The target is a DUF504 domain-containing protein.

Target sequence: MVKKGIIEEIFSKAMYADDAKTYKIFYRNFNRTIETTLPEFLIQSDDNQIIPISRIQKIEKNNTVLFEKKSVKSE

Starting antibody Fv, numbered sequentially along its heavy (H:) and light (L:) chains, prefixes that target residues lack: VH: QVQLVESGAEVKKPGSSVKVSCKASGGNINTYTISWVRQAPGQGPEWMGGIIPVYGAPKYAPKFQGRVTITADDFAGTVYMELSSLRSEDTAMYYCAKLKFRRRGILLDVWGKGTTVTVSS VL: QSVLTQPPSVSAAPGQKVTISCSGSSSNIGKYDVSWYQQLPGTAPKLLIYDNNKRPSGIPDRFSGSKSGTSATLGITGLQTGDEADYYCGTQEGGGLMDVVFGGGTKLTVL

Modelled complex:
Amino acid sequence: MVKKGIIEEIFSKAMYADDAKTYKIFYRNFNRTIETTLPEFLIQSDDNQIIPISRIQKIEKNNTVLFEKKSVKSE
Amino acid sequence: QVQLVESGAEVKKPGSSVKVSCKASGGNINTYTISWVRQAPGQGPEWMGGIIPVYGAPKYAPKFQGRVTITADDFAGTVYMELSSLRSEDTAMYYCAKLKFRRRGILLDVWGKGTTVTVSS
Amino acid sequence: QSVLTQPPSVSAAPGQKVTISCSGSSSNIGKYDVSWYQQLPGTAPKLLIYDNNKRPSGIPDRFSGSKSGTSATLGITGLQTGDEADYYCGTQEGGGLMDVVFGGGTKLTVL
């Protein structure tokens, strides 16, 4: 099955025609959540520093939540 | 240092399809953003599309939308570009290249050796 | 035709200087940094200049770049016969996260 998760669908849509700067990616770094724009998030892939999908906590477009990871505990 | 290698040269008939692969040595291709660029004889490079394999997020240039499909196979460590409905104008050298995101734009820092696709009747 | 405009050829004697222009628009060069690529005969392009004016490791400082408005310039001083190649400018095209556009190329001849 090649059907991809919601994060992959959001990234595909953002790649086609959307203004990538309007997307915010929230990802876990140790005990902190880092907020960044989609272009800056992708700079992390430079020199093999890609961030696994499992660290992505939330994705917003213009302050509208497109994806939010369900927490087992409050974070 | 990362090196990219495309699959071998192909001769195709008009109306058929071609699928070119791209592998990396000295690194893991699944961690790169890969672009496909072609160069017809005597012409400049032309961007066709790209993919971020770990995110499964392909993007295609408008000129090739509908004819090009870019995919990644994590187990094989390979990125593929498939171009359908081939015409003689598709005769070119085809490259995979590593796209690098910069704060004020993008660039291609590593290019494969290229592979020739020839479309003739 | 190519999205970015370059002169089709330039030439100069060994030891001399040349410049290669690259003209774009507000949606590409006017908004994004420019890179330059060197393509020696029979080989793939290789990154020569990035971020308008920076050199990757191994590129001598006789290669330089600049950008002004919607145009960019590659400068090469101390020309050597080994510099004979095609040179391409490239940059991002408006809005697209991964969209790359190139010039049509400039053939440098060293006479």

All structures and binding changes here came from computer prediction, and none was measured in the lab.

The first mutant combined H:Y55→H with H:R102→W. H:Y55 lay against the target's F11, F41, I50 and I53 and hydrogen-bonded to the I51 backbone, while H:R102 only grazed I43 and D46. The pair was predicted to be deleterious. No reliable bound structure emerged, possibly because the smaller, more polar histidine suited that hydrophobic cluster poorly.

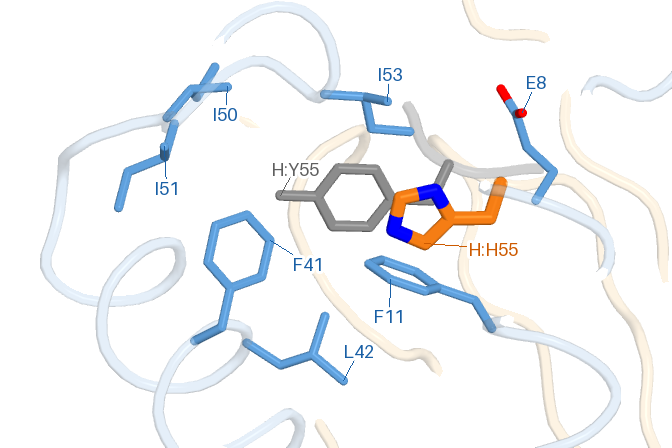
H:Y55→H is shown near F11, F41 and I51, with the old side chain gray, the new one orange and target residues blue. Here and below, any dashes link polar atoms that lie close in one sampled model; the discussion ignores those that don't recur across predictions.

H:K100→S and L:L97→E were tried next. The lysine touched D46, and the leucine sat among M15, A20, L38 and L42. This mutant scored below the starting design and could not be placed with confidence. Burying a carboxylate among nonpolar side chains was probably costly, as may have been the loss of positive charge beside D46.

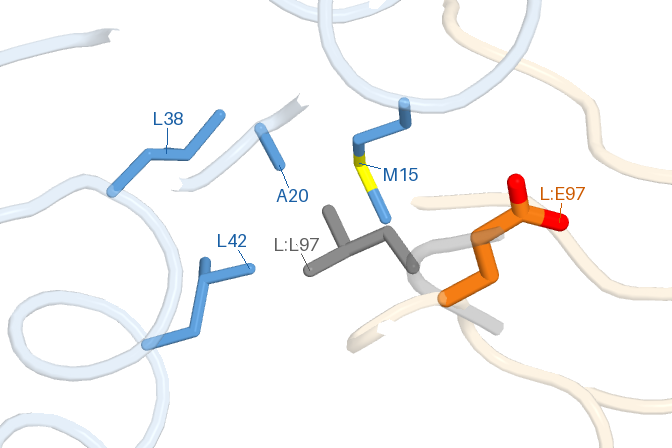
L:L97→E is shown with M15, A20, L38 and L42.

H:V54→N altered a residue resting on I50, and L:G96→K one with no lasting target contact. The mutant came out ahead in the prediction and became the current lead. H:N54 still touched I50, and L:K96 made no stable contact. Elsewhere, H:K59 gained a hydrogen bond to the M15 backbone, the H:Y60 backbone bonded to Y16, and L:L97 reached P39. The antibody may have settled differently, but the contacts did not reveal which mutation was responsible.

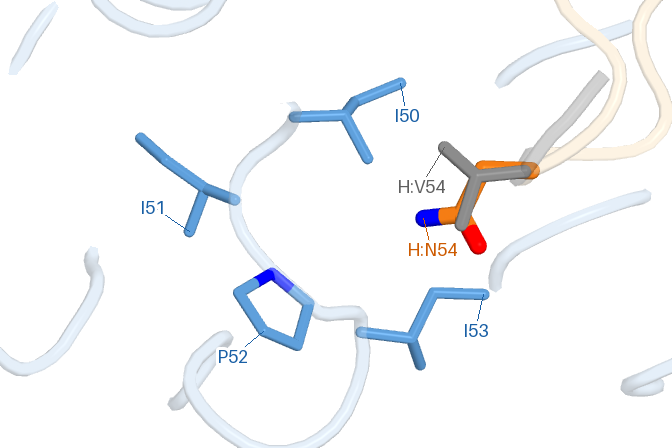
H:V54→N is shown with I50, I51, P52 and I53.

Onto this lead went H:K59→W, H:F101→N and H:R102→L. H:K59 lay along M15 and Y16, H:F101 covered L42 and I43 while its backbone bonded to D46, and H:R102 brushed I43. The prediction put the mutant far behind, with no dependable binding geometry. Stripping the phenyl ring from two hydrophobic helix residues was a plausible cause, as was losing the lysine's hydrogen bond.

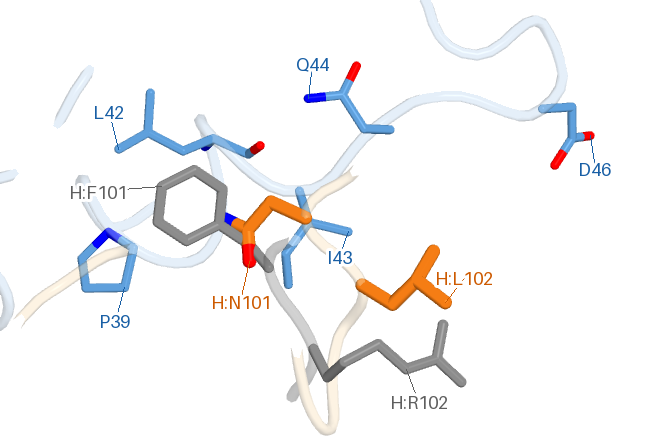
H:F101→N and H:R102→L are shown near L42, I43 and D46.

H:L99→W and L:G94→S changed residues in only faint contact with D46 and D18, respectively. Together they were predicted to be strongly deleterious, and the binding mode became uncertain. Such marginal contacts did not explain the result; the larger side chains may have disturbed the antibody's own loops.

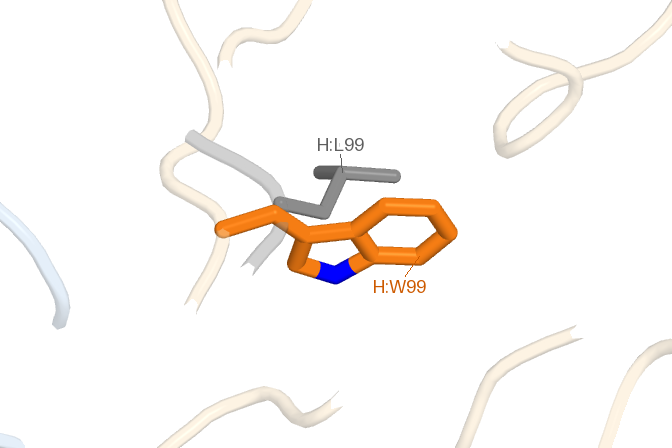
H:L99→W is shown, with no target residue close enough to be drawn.

Another mutant carried H:A57→S, H:K59→L and H:R103→N. The alanine nestled against F11 and M15, the lysine held M15 and Y16, and the arginine formed a salt bridge with E40. It scored far below the current lead and yielded no trustworthy complex. Each mutation had a conceivable cost: a hydroxyl on a nonpolar surface, a lost hydrogen bond to the M15 backbone, or a lost charge pair.

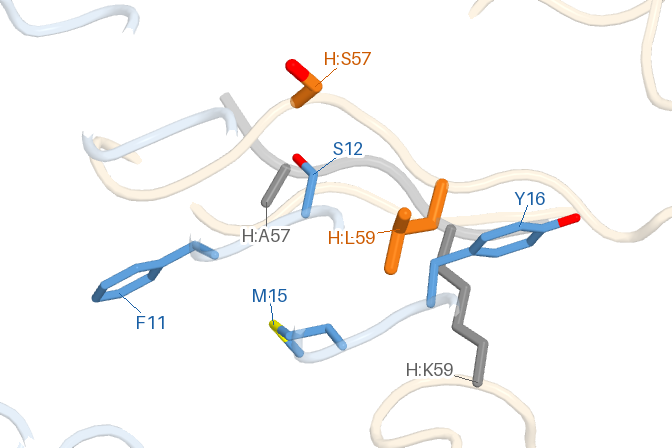
H:K59→L and H:A57→S are shown with F11, S12, M15 and Y16.

H:Y55→F was paired with L:L97→P. In the current lead, the tyrosine contacted F11, F41, L42, I53 and the I51 backbone, and the leucine touched M15, A20, L38, P39 and L42. The prediction left this pair well behind, without a credible docked structure. Phenylalanine lacked the hydroxyl that presumably bonded to I51, while proline may have bent the light-chain loop and underfilled its patch.

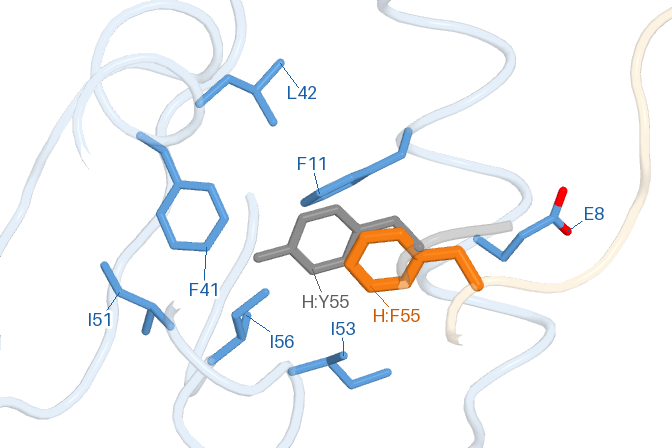
H:Y55→F is shown near F11, F41, I51 and I53.

Then came H:I52→Y, H:Y55→D and H:F101→L. H:I52 leaned on M15 and L42, H:Y55 occupied the cluster around F11 and F41, and H:F101 covered L42 and I43. The combination was predicted to be highly deleterious, and its placement was unreliable. Aspartate in a hydrophobic site was the most obvious suspect, although crowding at H:52 or lost ring surface at H:101 could have contributed.

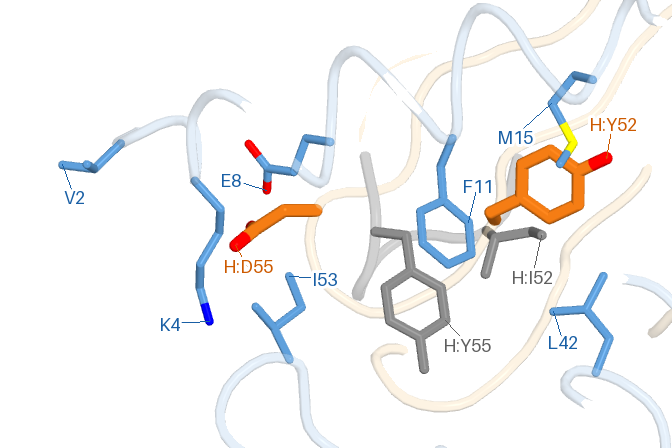
H:Y55→D and H:I52→Y, overlaid on the earlier design's pose, are shown near F11, M15, L42 and I53.

H:Y55→Q was combined with H:P58→R and H:K100→R. Besides the tyrosine in its cluster, these replaced a proline skimming S12, M15 and Y16 and a lysine salt-bridged to D46 and D47. The mutant scored below the current lead. H:Q55 kept F11 and hydrogen-bonded to S45, but lost F41, L42, I51 and I53. The H:R58 backbone bonded to S12, H:R100 paired only with D46, and H:N54 left I50. The new polar bonds apparently did not repay these losses.

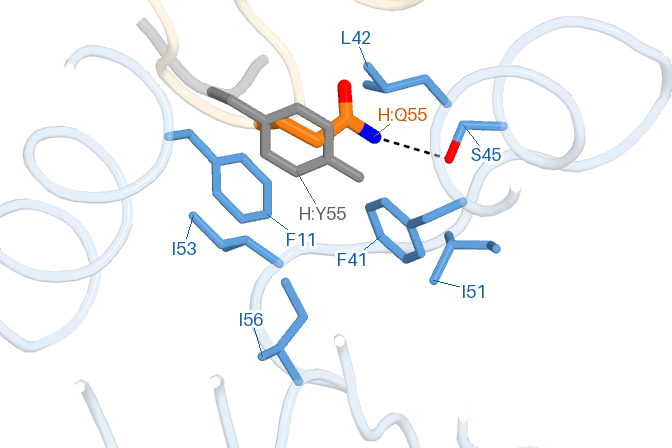
H:Y55→Q is shown near F11, F41, S45 and I51.

The next mutant brought together H:P58→T, H:L107→Y and L:L97→I. The proline lightly touched S12, M15 and Y16, H:L107 had no regular target contact, and L:L97 filled the patch between M15 and L38. It came out far ahead in the prediction and became the current lead. The H:T58 backbone hydrogen-bonded to S12, L:I97 kept the leucine's partners, and H:Y107 stayed off the target. H:Y32 also met D47, H:K98 formed a salt bridge with it, and H:R103 reached I43.

Replacing proline frees a backbone NH, which may have allowed the S12 bond. H:R58 had made that bond too in a mutant that fell behind, however, so no single mutation could be credited.

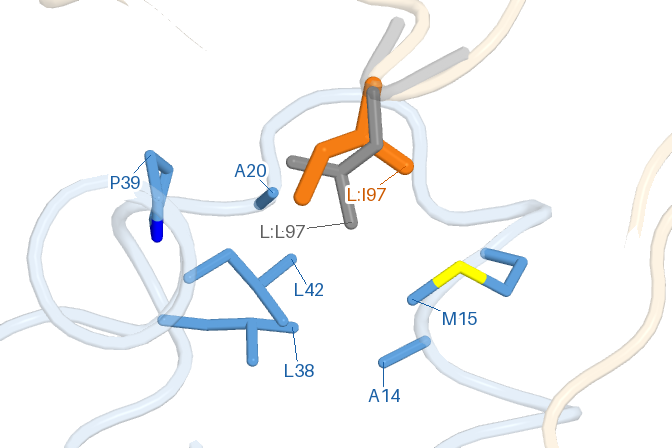
L:L97→I is shown near M15, A20, L38, P39 and L42.

H:Y32→D and H:F101→Y were made on the new lead, where H:Y32 rested against D47 and H:F101 against L42 and I43. This mutant scored far lower, and no convincing complex was obtained. Aspartate may have repelled D47, and the added hydroxyl may have fitted poorly on the hydrophobic helix face.

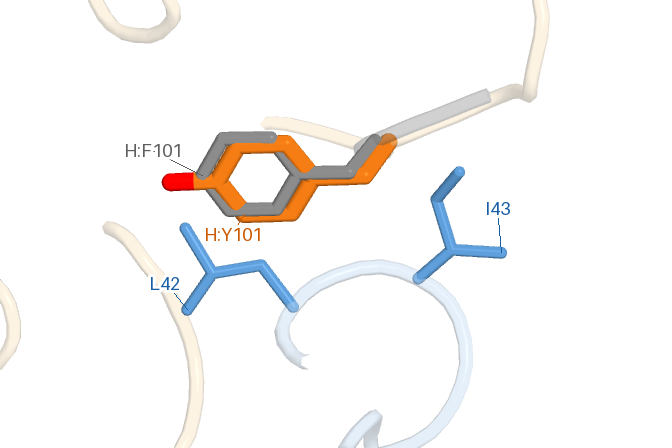
H:F101→Y, overlaid on the earlier design's pose, is shown with L42 and I43.

H:Y32→L again changed the neighbor of D47, while H:K59→A shortened the side chain that lay along M15 and Y16 and bonded to the M15 backbone. The prediction was that the pair would be deleterious. H:L32 lost D47, and H:A59 kept both neighbors but not the hydrogen bond. The H:K98–D47, H:A57–M15 and H:R103–I43 contacts also vanished, although the H:F101 backbone bonded to D46. The weakened hold on both D47 and M15 probably outweighed that gain.

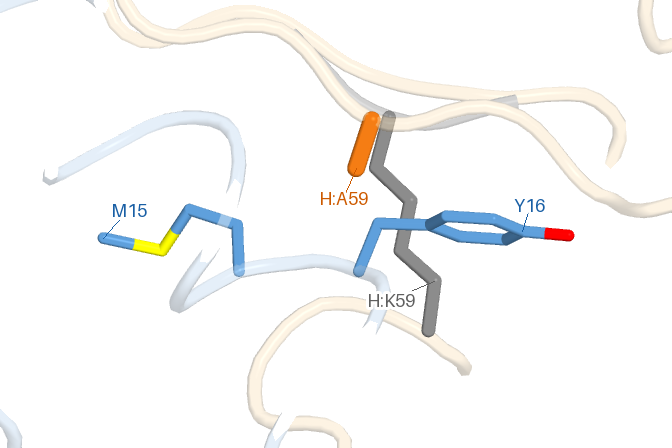
H:K59→A is shown with M15 and Y16.

H:A57→L, H:F101→Y and H:R102→D replaced the alanine against F11 and M15, the phenylalanine on L42 and I43, and an arginine grazing I43. The mutant came out far behind in the prediction. H:L57 additionally reached L42, H:Y101 traded L42 for P39 and E40 while keeping I43, and H:D102 made no lasting contact. The H:Y55–F11, H:G56–S12 and H:K98–D47 interactions disappeared. The bulkier leucine may have displaced its loop neighbors, though H:F101→Y had now appeared in two large setbacks.

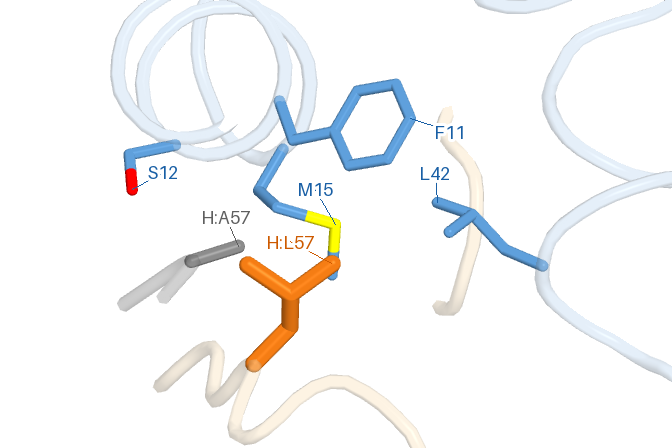
H:A57→L is shown with F11, S12, M15 and L42.

In the light chain, L:M98→I changed a residue touching M15, and L:V100→M one with no consistent contact. The pair was predicted to be neutral, and the current lead was kept. L:I98 still touched M15, L:M100 stayed off the target, and L:I97 lost P39. The M15 contact seemed to need a hydrophobic partner rather than methionine in particular.

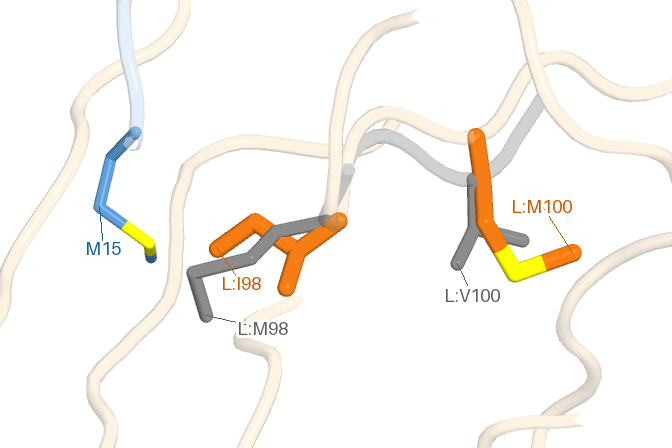
L:M98→I and L:V100→M are shown with M15.

H:T31→L, H:N54→W and L:G95→N followed. The threonine touched D47 and I50, the asparagine touched I50 and now hydrogen-bonded to the I51 backbone, and the glycine skirted A17, D18 and D19. This mutant scored below the current lead. H:L31 and H:W54 kept only I50, and L:N95 met D19, while the H:R103–I43 and L:I97–P39 contacts were lost. The extra bulk reached no new hydrophobic partner and may have shifted the fit.

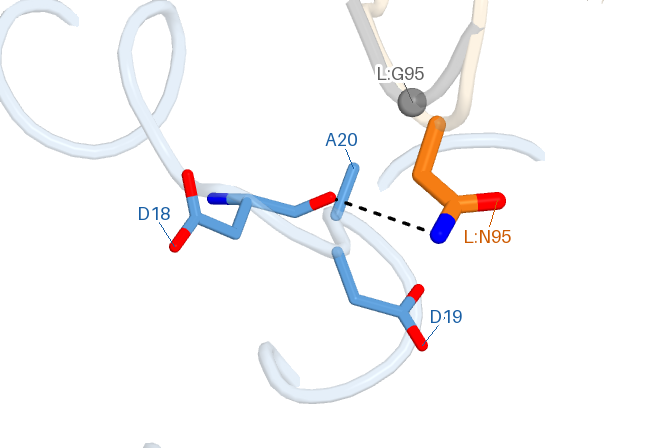
L:G95→N is shown with D18, D19 and A20.

H:N54→A was tried with H:R104→G and L:M98→L. The asparagine contacted I50 and the I51 backbone, the arginine had no persistent partner, and the methionine touched M15. The set was predicted to be beneficial and became the current lead. H:A54 kept I50 without the hydrogen bond, L:L98 kept M15, H:G104 made no stable contact, and H:R103 lost I43. The asparagine's bond thus appeared dispensable, but these contacts did not explain the gain.

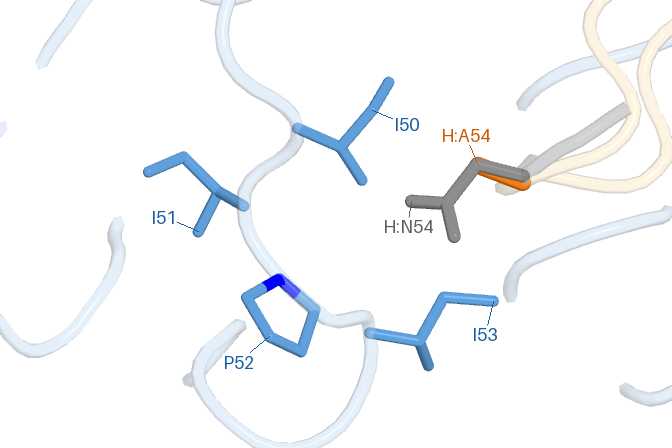
H:N54→A is shown with I50, I51, P52 and I53.

That mutant was the best design overall, with a confidently modelled interface, and it scored far above the start. It carried H:V54→A, H:P58→T, H:R104→G, H:L107→Y, L:G96→K, L:L97→I and L:M98→L.

Final sequence: VH: QVQLVESGAEVKKPGSSVKVSCKASGGNINTYTISWVRQAPGQGPEWMGGIIPAYGATKYAPKFQGRVTITADDFAGTVYMELSSLRSEDTAMYYCAKLKFRRGGIYLDVWGKGTTVTVSS VL: QSVLTQPPSVSAAPGQKVTISCSGSSSNIGKYDVSWYQQLPGTAPKLLIYDNNKRPSGIPDRFSGSKSGTSATLGITGLQTGDEADYYCGTQEGGKILDVVFGGGTKLTVL

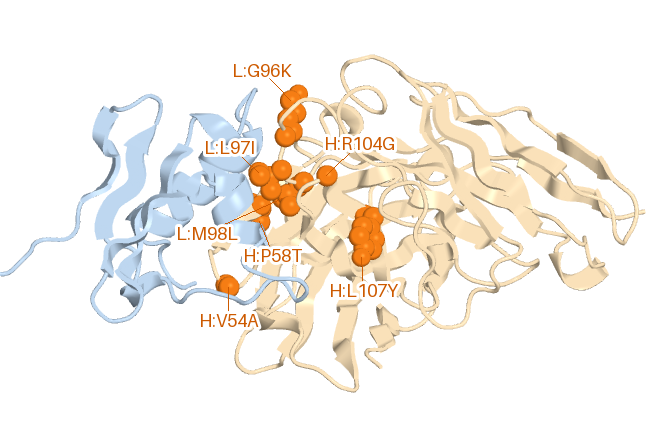
The whole final complex is shown with the target pale blue, the binder pale orange and the side chains that differ from the start as orange spheres.

Because mutations always came in groups, the preferences at individual positions remained inferences. The predictions favored a hydrophobic center: tyrosine at H:55 among F11, F41, L42 and I53, bonded to the I51 backbone; phenylalanine at H:101 on L42 and I43; and a branched aliphatic residue at L:97 among M15, A20, L38, P39 and L42. Around M15, they favored isoleucine at H:52, a small alanine at H:57 and an aliphatic side chain at L:98. Alanine at H:54 was enough to touch I50.

At the polar rim, the best design had H:K59 bonded to the M15 backbone, H:Y60 and H:Q65 to Y16, and the H:G56 backbone to K4 and S12. The L:G95 backbone bonded to A20, and the H:F101 backbone to N48. Basic side chains suited the acidic loop, where H:K100 bonded to the D46 backbone and H:R102 formed a salt bridge with D46.

The predictions disfavored every mutant that replaced H:Y55, H:F101 or H:K59, even conservatively. They also argued against charge or proline in the hydrophobic patches, added bulk at H:54 or H:57, and acidic residues facing D46 and D47.